# Designing a helical minibinder against a Kosmotoga transaldolase

This site on Kosmotoga transaldolase posed a mixed chemical problem. Its helices presented hydrocarbon side chains and glycines, with acidic and basic residues around them. A binder had to cover an uneven, largely nonpolar surface while accommodating charges of both signs.

Target sequence: MLFIDDFSEEAVKLVENPVFSGLTTNPTILKRDRPNLTMLGAVVLLEKIPGTMHFVQGSVKNTEWIQFLAGLIETGKISASKFVIKLPWEPSIAAPISKQLKKMGLKTCATAVYSLRQYYTALATGVDYVAVYFDRMKRSGIDPVKRIQEMLKIGANTNSSPKILAASIKELQSAYELITIGVDSLTLPLNLAKEFVKGDFPMNDLEIFENEFRM

Starting binder, 91 residues: SLKKIRKELKSIRKEIRRLIKKYRSNPNQSESSKKMTLAMIFHFFVELDELERQLKKIRKSDPSLSGSVERLLAKIRRYRRKLRRFRREVQ

Predicted structure:
Amino acid sequence: MLFIDDFSEEAVKLVENPVFSGLTTNPTILKRDRPNLTMLGAVVLLEKIPGTMHFVQGSVKNTEWIQFLAGLIETGKISASKFVIKLPWEPSIAAPISKQLKKMGLKTCATAVYSLRQYYTALATGVDYVAVYFDRMKRSGIDPVKRIQEMLKIGANTNSSPKILAASIKELQSAYELITIGVDSLTLPLNLAKEFVKGDFPMNDLEIFENEFRM
Amino acid sequence: SLKKIRKELKSIRKEIRRLIKKYRSNPNQSESSKKMTLAMIFHFFVELDELERQLKKIRKSDPSLSGSVERLLAKIRRYRRKLRRFRREVQ
Repeated sequence: MLFIDDFSEEAVKLVENPVFSGLTTNPTILKRDRPNLTMLGAVVLLEKIPGTMHFVQGSVKNTEWIQFLAGLIETGKISASKFVIKLPWEPSIAAPISKQLKKMGLKTCATAVYSLRQYYTALATGVDYVAVYFDRMKRSGIDPVKRIQEMLKIGANTNSSPKILAASIKELQSAYELITIGVDSLTLPLNLAKEFVKGDFPMNDLEIFENEFRM
Repeated sequence: SLKKIRKELKSIRKEIRRLIKKYRSNPNQSESSKKMTLAMIFHFFVELDELERQLKKIRKSDPSLSGSVERLLAKIRRYRRKLRRFRREVQ
């Protein structure tokens, strides 16, 4: 699946393209793109935005947002199935919260996962997604392709493994490499998302076919 | 567009009135019922804030619409006051 890692007005327009499944957000994206919008406010707005699935990040230290989110679901103001809740993955704290959210009908994501230990504890918890940060792994001295392939191998040895969402993608070559090794989902910054849906094949063929089309 | 915003505001007004009537008609308010009502109030504030943002953007891009924009902004302020009073009642 393909996502846009942005919540600007331009991203909201771009996500209308059915190539994208939805938006991914986090506290940094909200501060940059929607500085007056809270996590719960983002959920309310995202319900009305095109897409089948949106990612928002919850807090593992402040859990008051959970009861408000439950109220929004119970009143029918938001559809639980449209949301994946990302949790910063410290398993001892985040795993009980993930179980609670899944009972509410939400999907969950272990985010900021760098290690095989984090991946395996997320798998053992039954999260739906694991978010990995490709460029951040690389900058921290981790070979991101090798590490993600190890995660995929661990997941293949189980009946019900989380899907990998690759984030922190700085260039198209990295996106292609991640697709090639079998990553389920990518989230792209707005500039790469725009580039990704442009025609990169010789424009002459496309123009020739359109000019020769008869209905 | 202003037409879409007017329609949304009319819908929000009706929903607010329905929520207040439903809450006041029930003498046995559970903590769960209060929680759900507060979530609905929060939802309306978010919707009103987004419509206000869109209206201010329209006013900036087309000053000839300023009169229509100001009338809709006045409605938003009135609905916020009603929601704040109601929120205090629920809390």

All structures and outcomes here were computed, with predicted complexes judged at their interface, and nothing was measured. Substitutions always refer to the binder, and each design was built on and compared with the current lead, initially the starting sequence.

## The central helix and its flanking charges

The first design was E15Q/F42Y/E50Q. E15, on binder helix 1, formed a salt bridge with target K77. On helix 2, F42 lay against target L40, G41 and V44, while E50 paired with target R34 and touched L45. The short version: likely much worse binding, so the lead stayed. The complex could not be modelled reliably. Removing salt bridges and bringing a hydroxyl to a nonpolar patch were both plausible costs, but could not be separated.

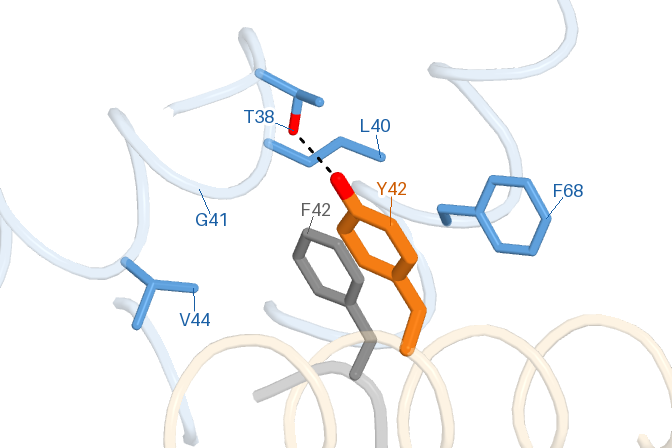
F42Y beside target L40, G41, V44 and F68, with the old side chain in gray, the new one in orange and target residues in blue. Throughout, dashed lines are the polar contacts of just the one model drawn; the discussion ignores those that don't recur across predictions.

V46I enlarged a helix 2 valine that sat against target G41, V44 and L45. The verdict was strongly destabilizing for predicted binding, and the substitution was dropped. No dependable placement of the binder emerged. A glycine lets a neighboring helix approach closely, so there may have been no room for an extra methylene.

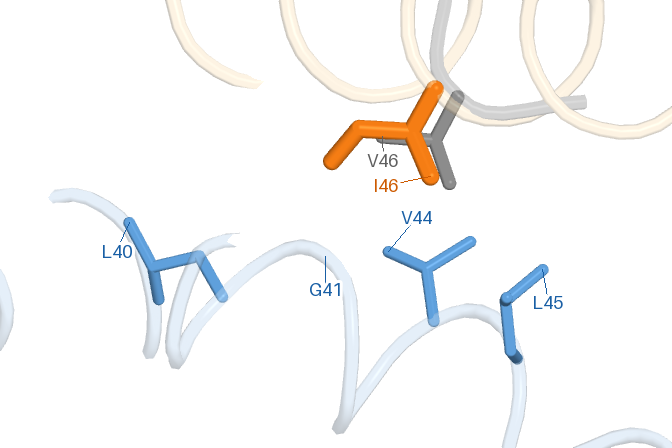
V46I with target L40, G41, V44 and L45.

M36L changed a helix 2 methionine resting on target E74 and T75. The modelled hold on the target was essentially unchanged, and the lead kept methionine. Leucine retained those contacts and also reached G71, suggesting that either nonpolar side chain could cover this spot.

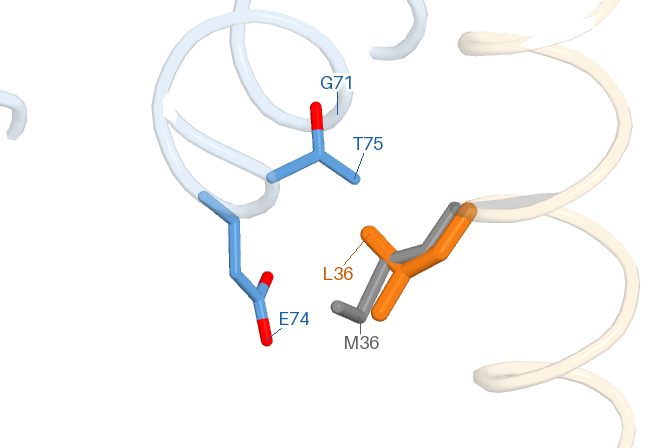
M36L with target G71, E74 and T75.

E50D/R53E/K57R altered the far end of helix 2. E50 had bridged to target R34, while R53 and K57 both paired with target E9, and R53 also lay near the like charge of R34. Predicted binding deteriorated sharply, and the design was set aside. Its binding geometry was too uncertain to read. Placing an acid near E9 or shortening the reach to R34 could have contributed.

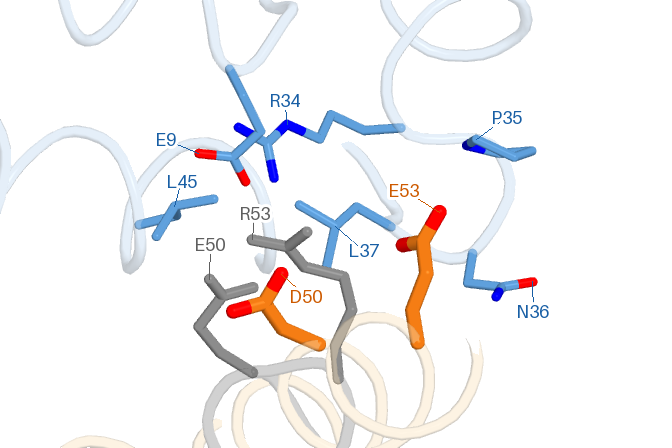
R53E and E50D near target E9, R34 and L45.

## Along the target helix from Q67 to T75

S32R replaced a helix 2 serine that had no consistent contact with the target. Better binding was the likely result, and this design became the lead. Arginine formed a salt bridge with target E74, apparently because it could span a gap that serine could not.

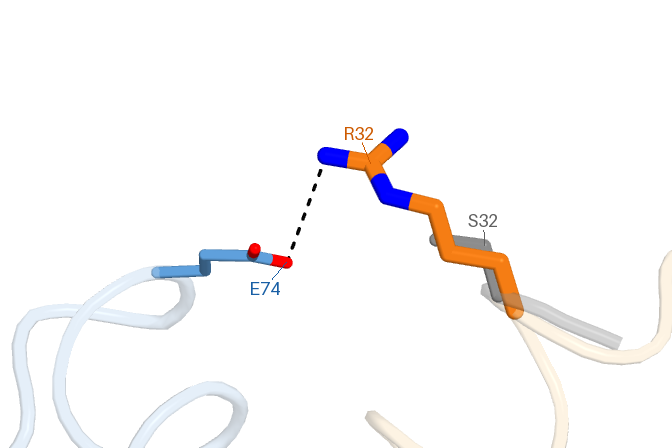
S32R with target E74.

A39V enlarged a helix 2 alanine that touched target G71. The change was predicted to stabilize binding and was carried forward. Valine reached target F68 and L72 as well, and binder M36 gained contact with G71. The added methyl groups probably filled vacant nonpolar space.

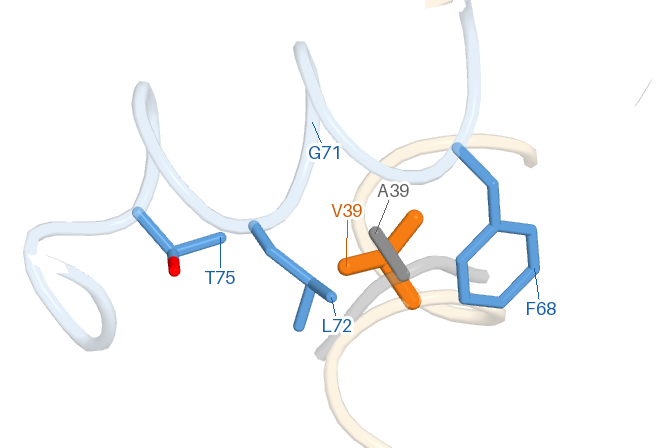
A39V among target F68, G71, L72 and T75.

K35S/M36Q/F42E changed helix 2 residues that, in the current lead, hydrogen-bonded to target Q67 (K35), covered G71, E74 and T75 (M36), and met L40 and F68 (F42). The predicted hold loosened greatly, leaving the lead in place. No trustworthy complex was obtained. Burying a carboxylate against nonpolar residues would be costly, although the other substitutions could have shared the blame.

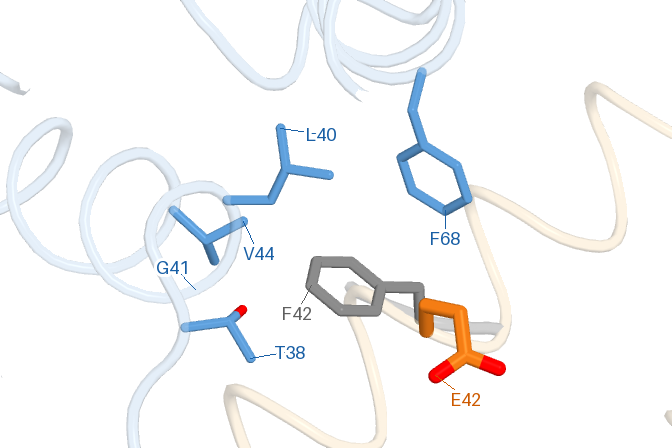
F42E, with the variant laid onto the earlier design's pose, near target L40, G41, V44 and F68.

## Helix 2 from target E9 to K77

In F45M/L48A/K57M, all on helix 2, only K57 had steadily touched the target, lying against E9 and forming a salt bridge with it. Predicted binding improved, and all three substitutions entered the lead. M57 stayed against E9 without the charge pairing, while M45 and A48 made no lasting target contact. The contacts did not explain the gain.

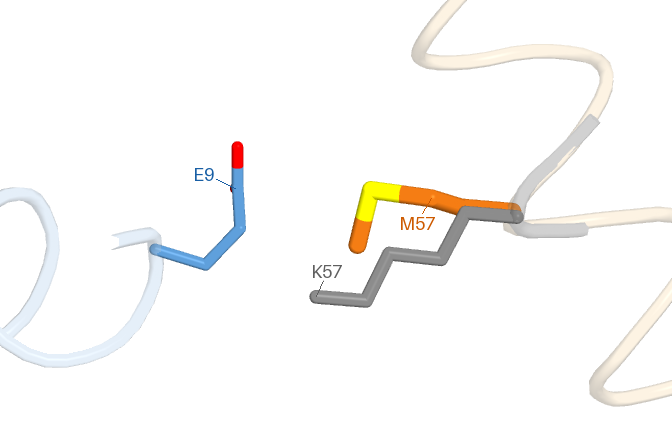
K57M with target E9.

M40L changed a helix 2 methionine lying against target T75 and K77. It likely made no difference to binding and was not adopted. Leucine met the same residues, presumably covering the threonine methyl and the lysine's hydrocarbon stem about as well.

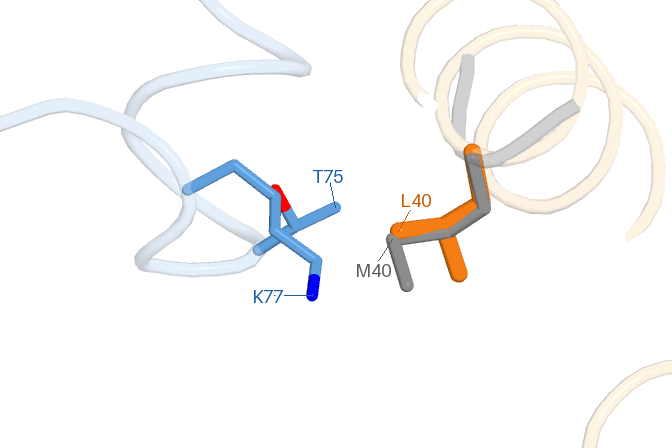
M40L with target T75 and K77.

M36L was tried again, now that M36 touched target G71 as well as E74 and T75. It was judged neutral for predicted binding, so methionine stayed. Leucine reproduced those contacts, consistent with a tolerant position.

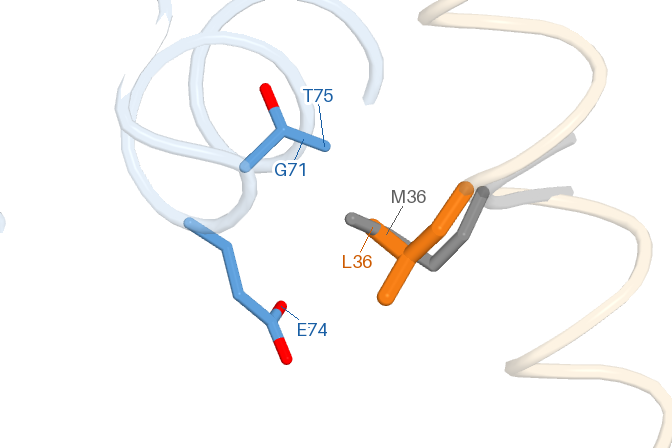
M36L beside target G71, E74 and T75.

## Around target V44, K48 and F68

H43V replaced a helix 2 histidine in contact with target V44, L72 and K77. The modelled hold loosened, and the lead was retained. Valine kept V44 and K77 but lost L72, although binder E47 settled against target K48. The smaller side chain probably left a gap that nothing in this design made up for.

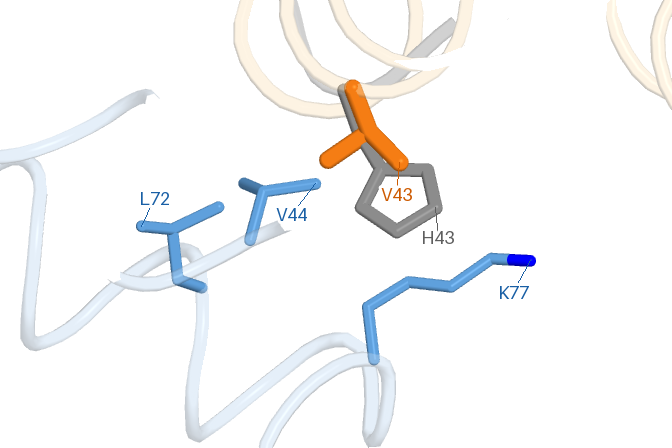
H43V with target V44, L72 and K77.

K35F/H43V/E47Y combined that substitution with two others on helix 2. K35 now only grazed target Q67, H43 met V44, L72 and K77, and E47 formed a salt bridge with K48. Predicted binding improved, making this the lead. F35 lay against target Q67 and F68, Y47 covered V44 and K48, and binder F42 gained V44, while V43 touched only V44. Since H43V alone had been unfavorable, the new aromatic contacts probably outweighed or offset its cost, though neither ring was tested separately.

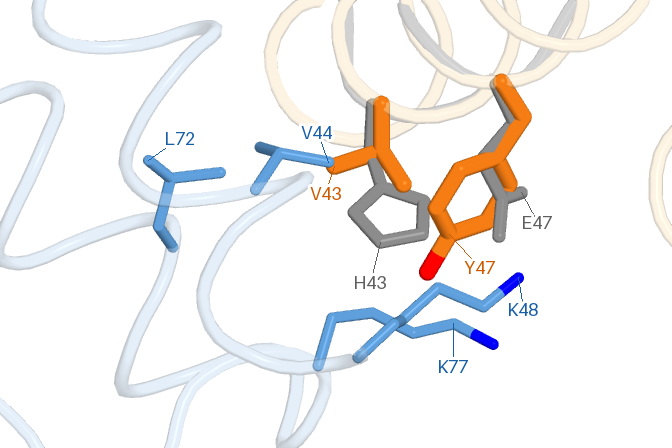
H43V and E47Y with target V44, K48, L72 and K77.

M40L was revisited on this lead, where M40 still rested on target T75 and K77. In short, binding was likely unchanged, and methionine was kept. Leucine again seemed an adequate stand-in, preserving both contacts. A salt bridge from E8, on binder helix 1, to target K48 disappeared without evident cost.

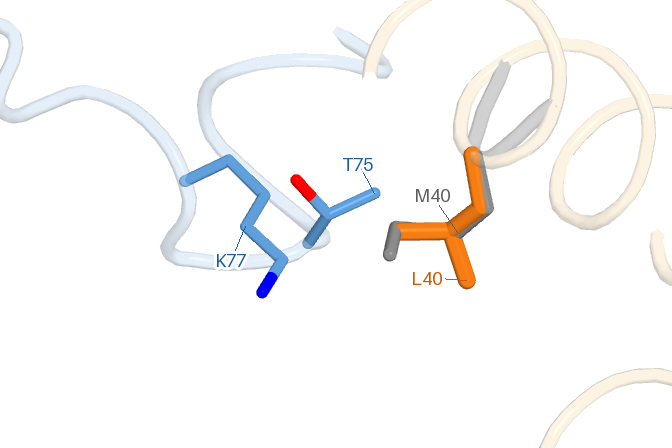
M40L beside target T75 and K77.

L38I/F42I/R53Y followed, all on helix 2. Binder L38 had brushed target F68, F42 had spanned L40, G41, V44 and F68, and R53 had paired with E9 close to R34. The set was predicted to destabilize binding and was discarded. I38 still only brushed F68, I42 retained only F68, and Y53 lay against E9 and R34 without a salt bridge. The binder also lost contacts from E8 to target K48, V39 to F68 and M57 to E9. Reduced coverage at position 42 was a plausible cause, but was not isolated.

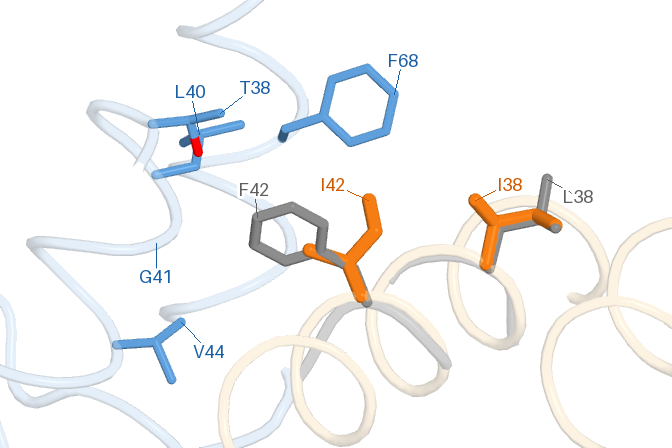
F42I and L38I near target L40, G41, V44 and F68.

## The edges of the site

E8A/E15D/E50Q changed binder glutamates that formed salt bridges with target K48, K77 and R34, respectively. E50 also touched target L45 and lay near the like charge of E9. The predicted hold loosened, so the lead stood. A8 and D15 made no persistent target contact, while Q50 kept L45 and hydrogen-bonded to R34. The combined loss of charge pairing probably mattered, with aspartate apparently too short to reach K77.

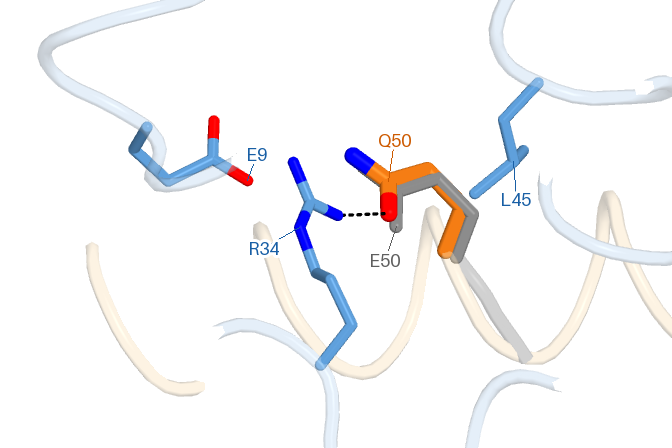
E50Q with target E9, R34 and L45.

M36L was applied to this lead too, with M36 still against target G71, E74 and T75. Predicted binding remained comparable, and the substitution was not retained. Unchanged contacts again suggested that the two side chains were interchangeable here.

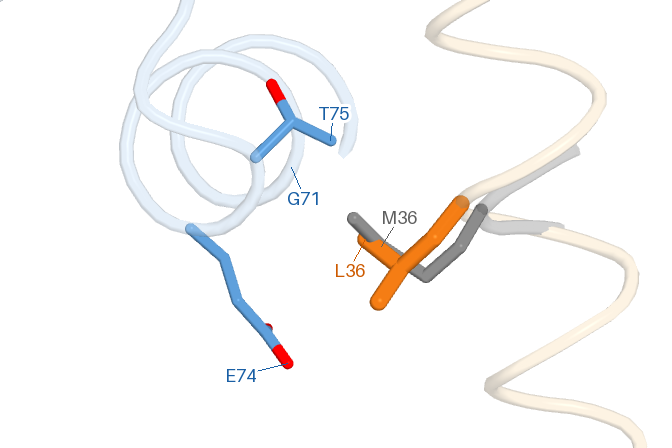
M36L against target G71, E74 and T75.

## What the target wants from a binder

The best design carried S32R/K35F/A39V/H43V/F45M/E47Y/L48A/K57M. It was predicted to bind far better than the start, with a confidently modelled interface.

Final binder: SLKKIRKELKSIRKEIRRLIKKYRSNPNQSERSKFMTLVMIFVFMVYADELERQLKMIRKSDPSLSGSVERLLAKIRRYRRKLRRFRREVQ

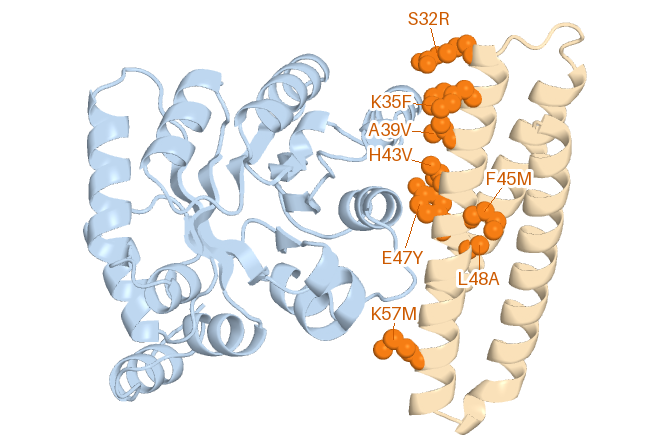
The whole final complex, with the target in pale blue, the binder in pale orange and side chains that differ from the start as orange spheres.

The predictions favored a closely fitted nonpolar face on binder helix 2. Valine suited position 39, against target F68, G71 and L72, and position 46, against G41, V44 and L45. Phenylalanine at 42 bridged the two target helices, and every design that replaced it fared worse, though always alongside other substitutions. Positions 36 and 40 accepted methionine or leucine. Aromatic residues at 35 and 47, covering target Q67, F68, V44 and K48, were favored as a set with V43.

Around that face, the predictions favored long charged side chains. Arginine at 32, facing target E74, had the clearest support. Keeping binder E15 for target K77, E50 for R34 and R53 for E9 was supported only by combined substitutions. The salt bridges from positions 8, 47 and 57 could each be lost without a worse overall prediction in at least one design.

The predictions argued against isoleucine at 46 and against shrinking H43 without compensating contacts. More tentatively, they disfavored polar groups or a smaller side chain at 42, an acid at 53, and shortening or neutralizing several of the flanking glutamates at once.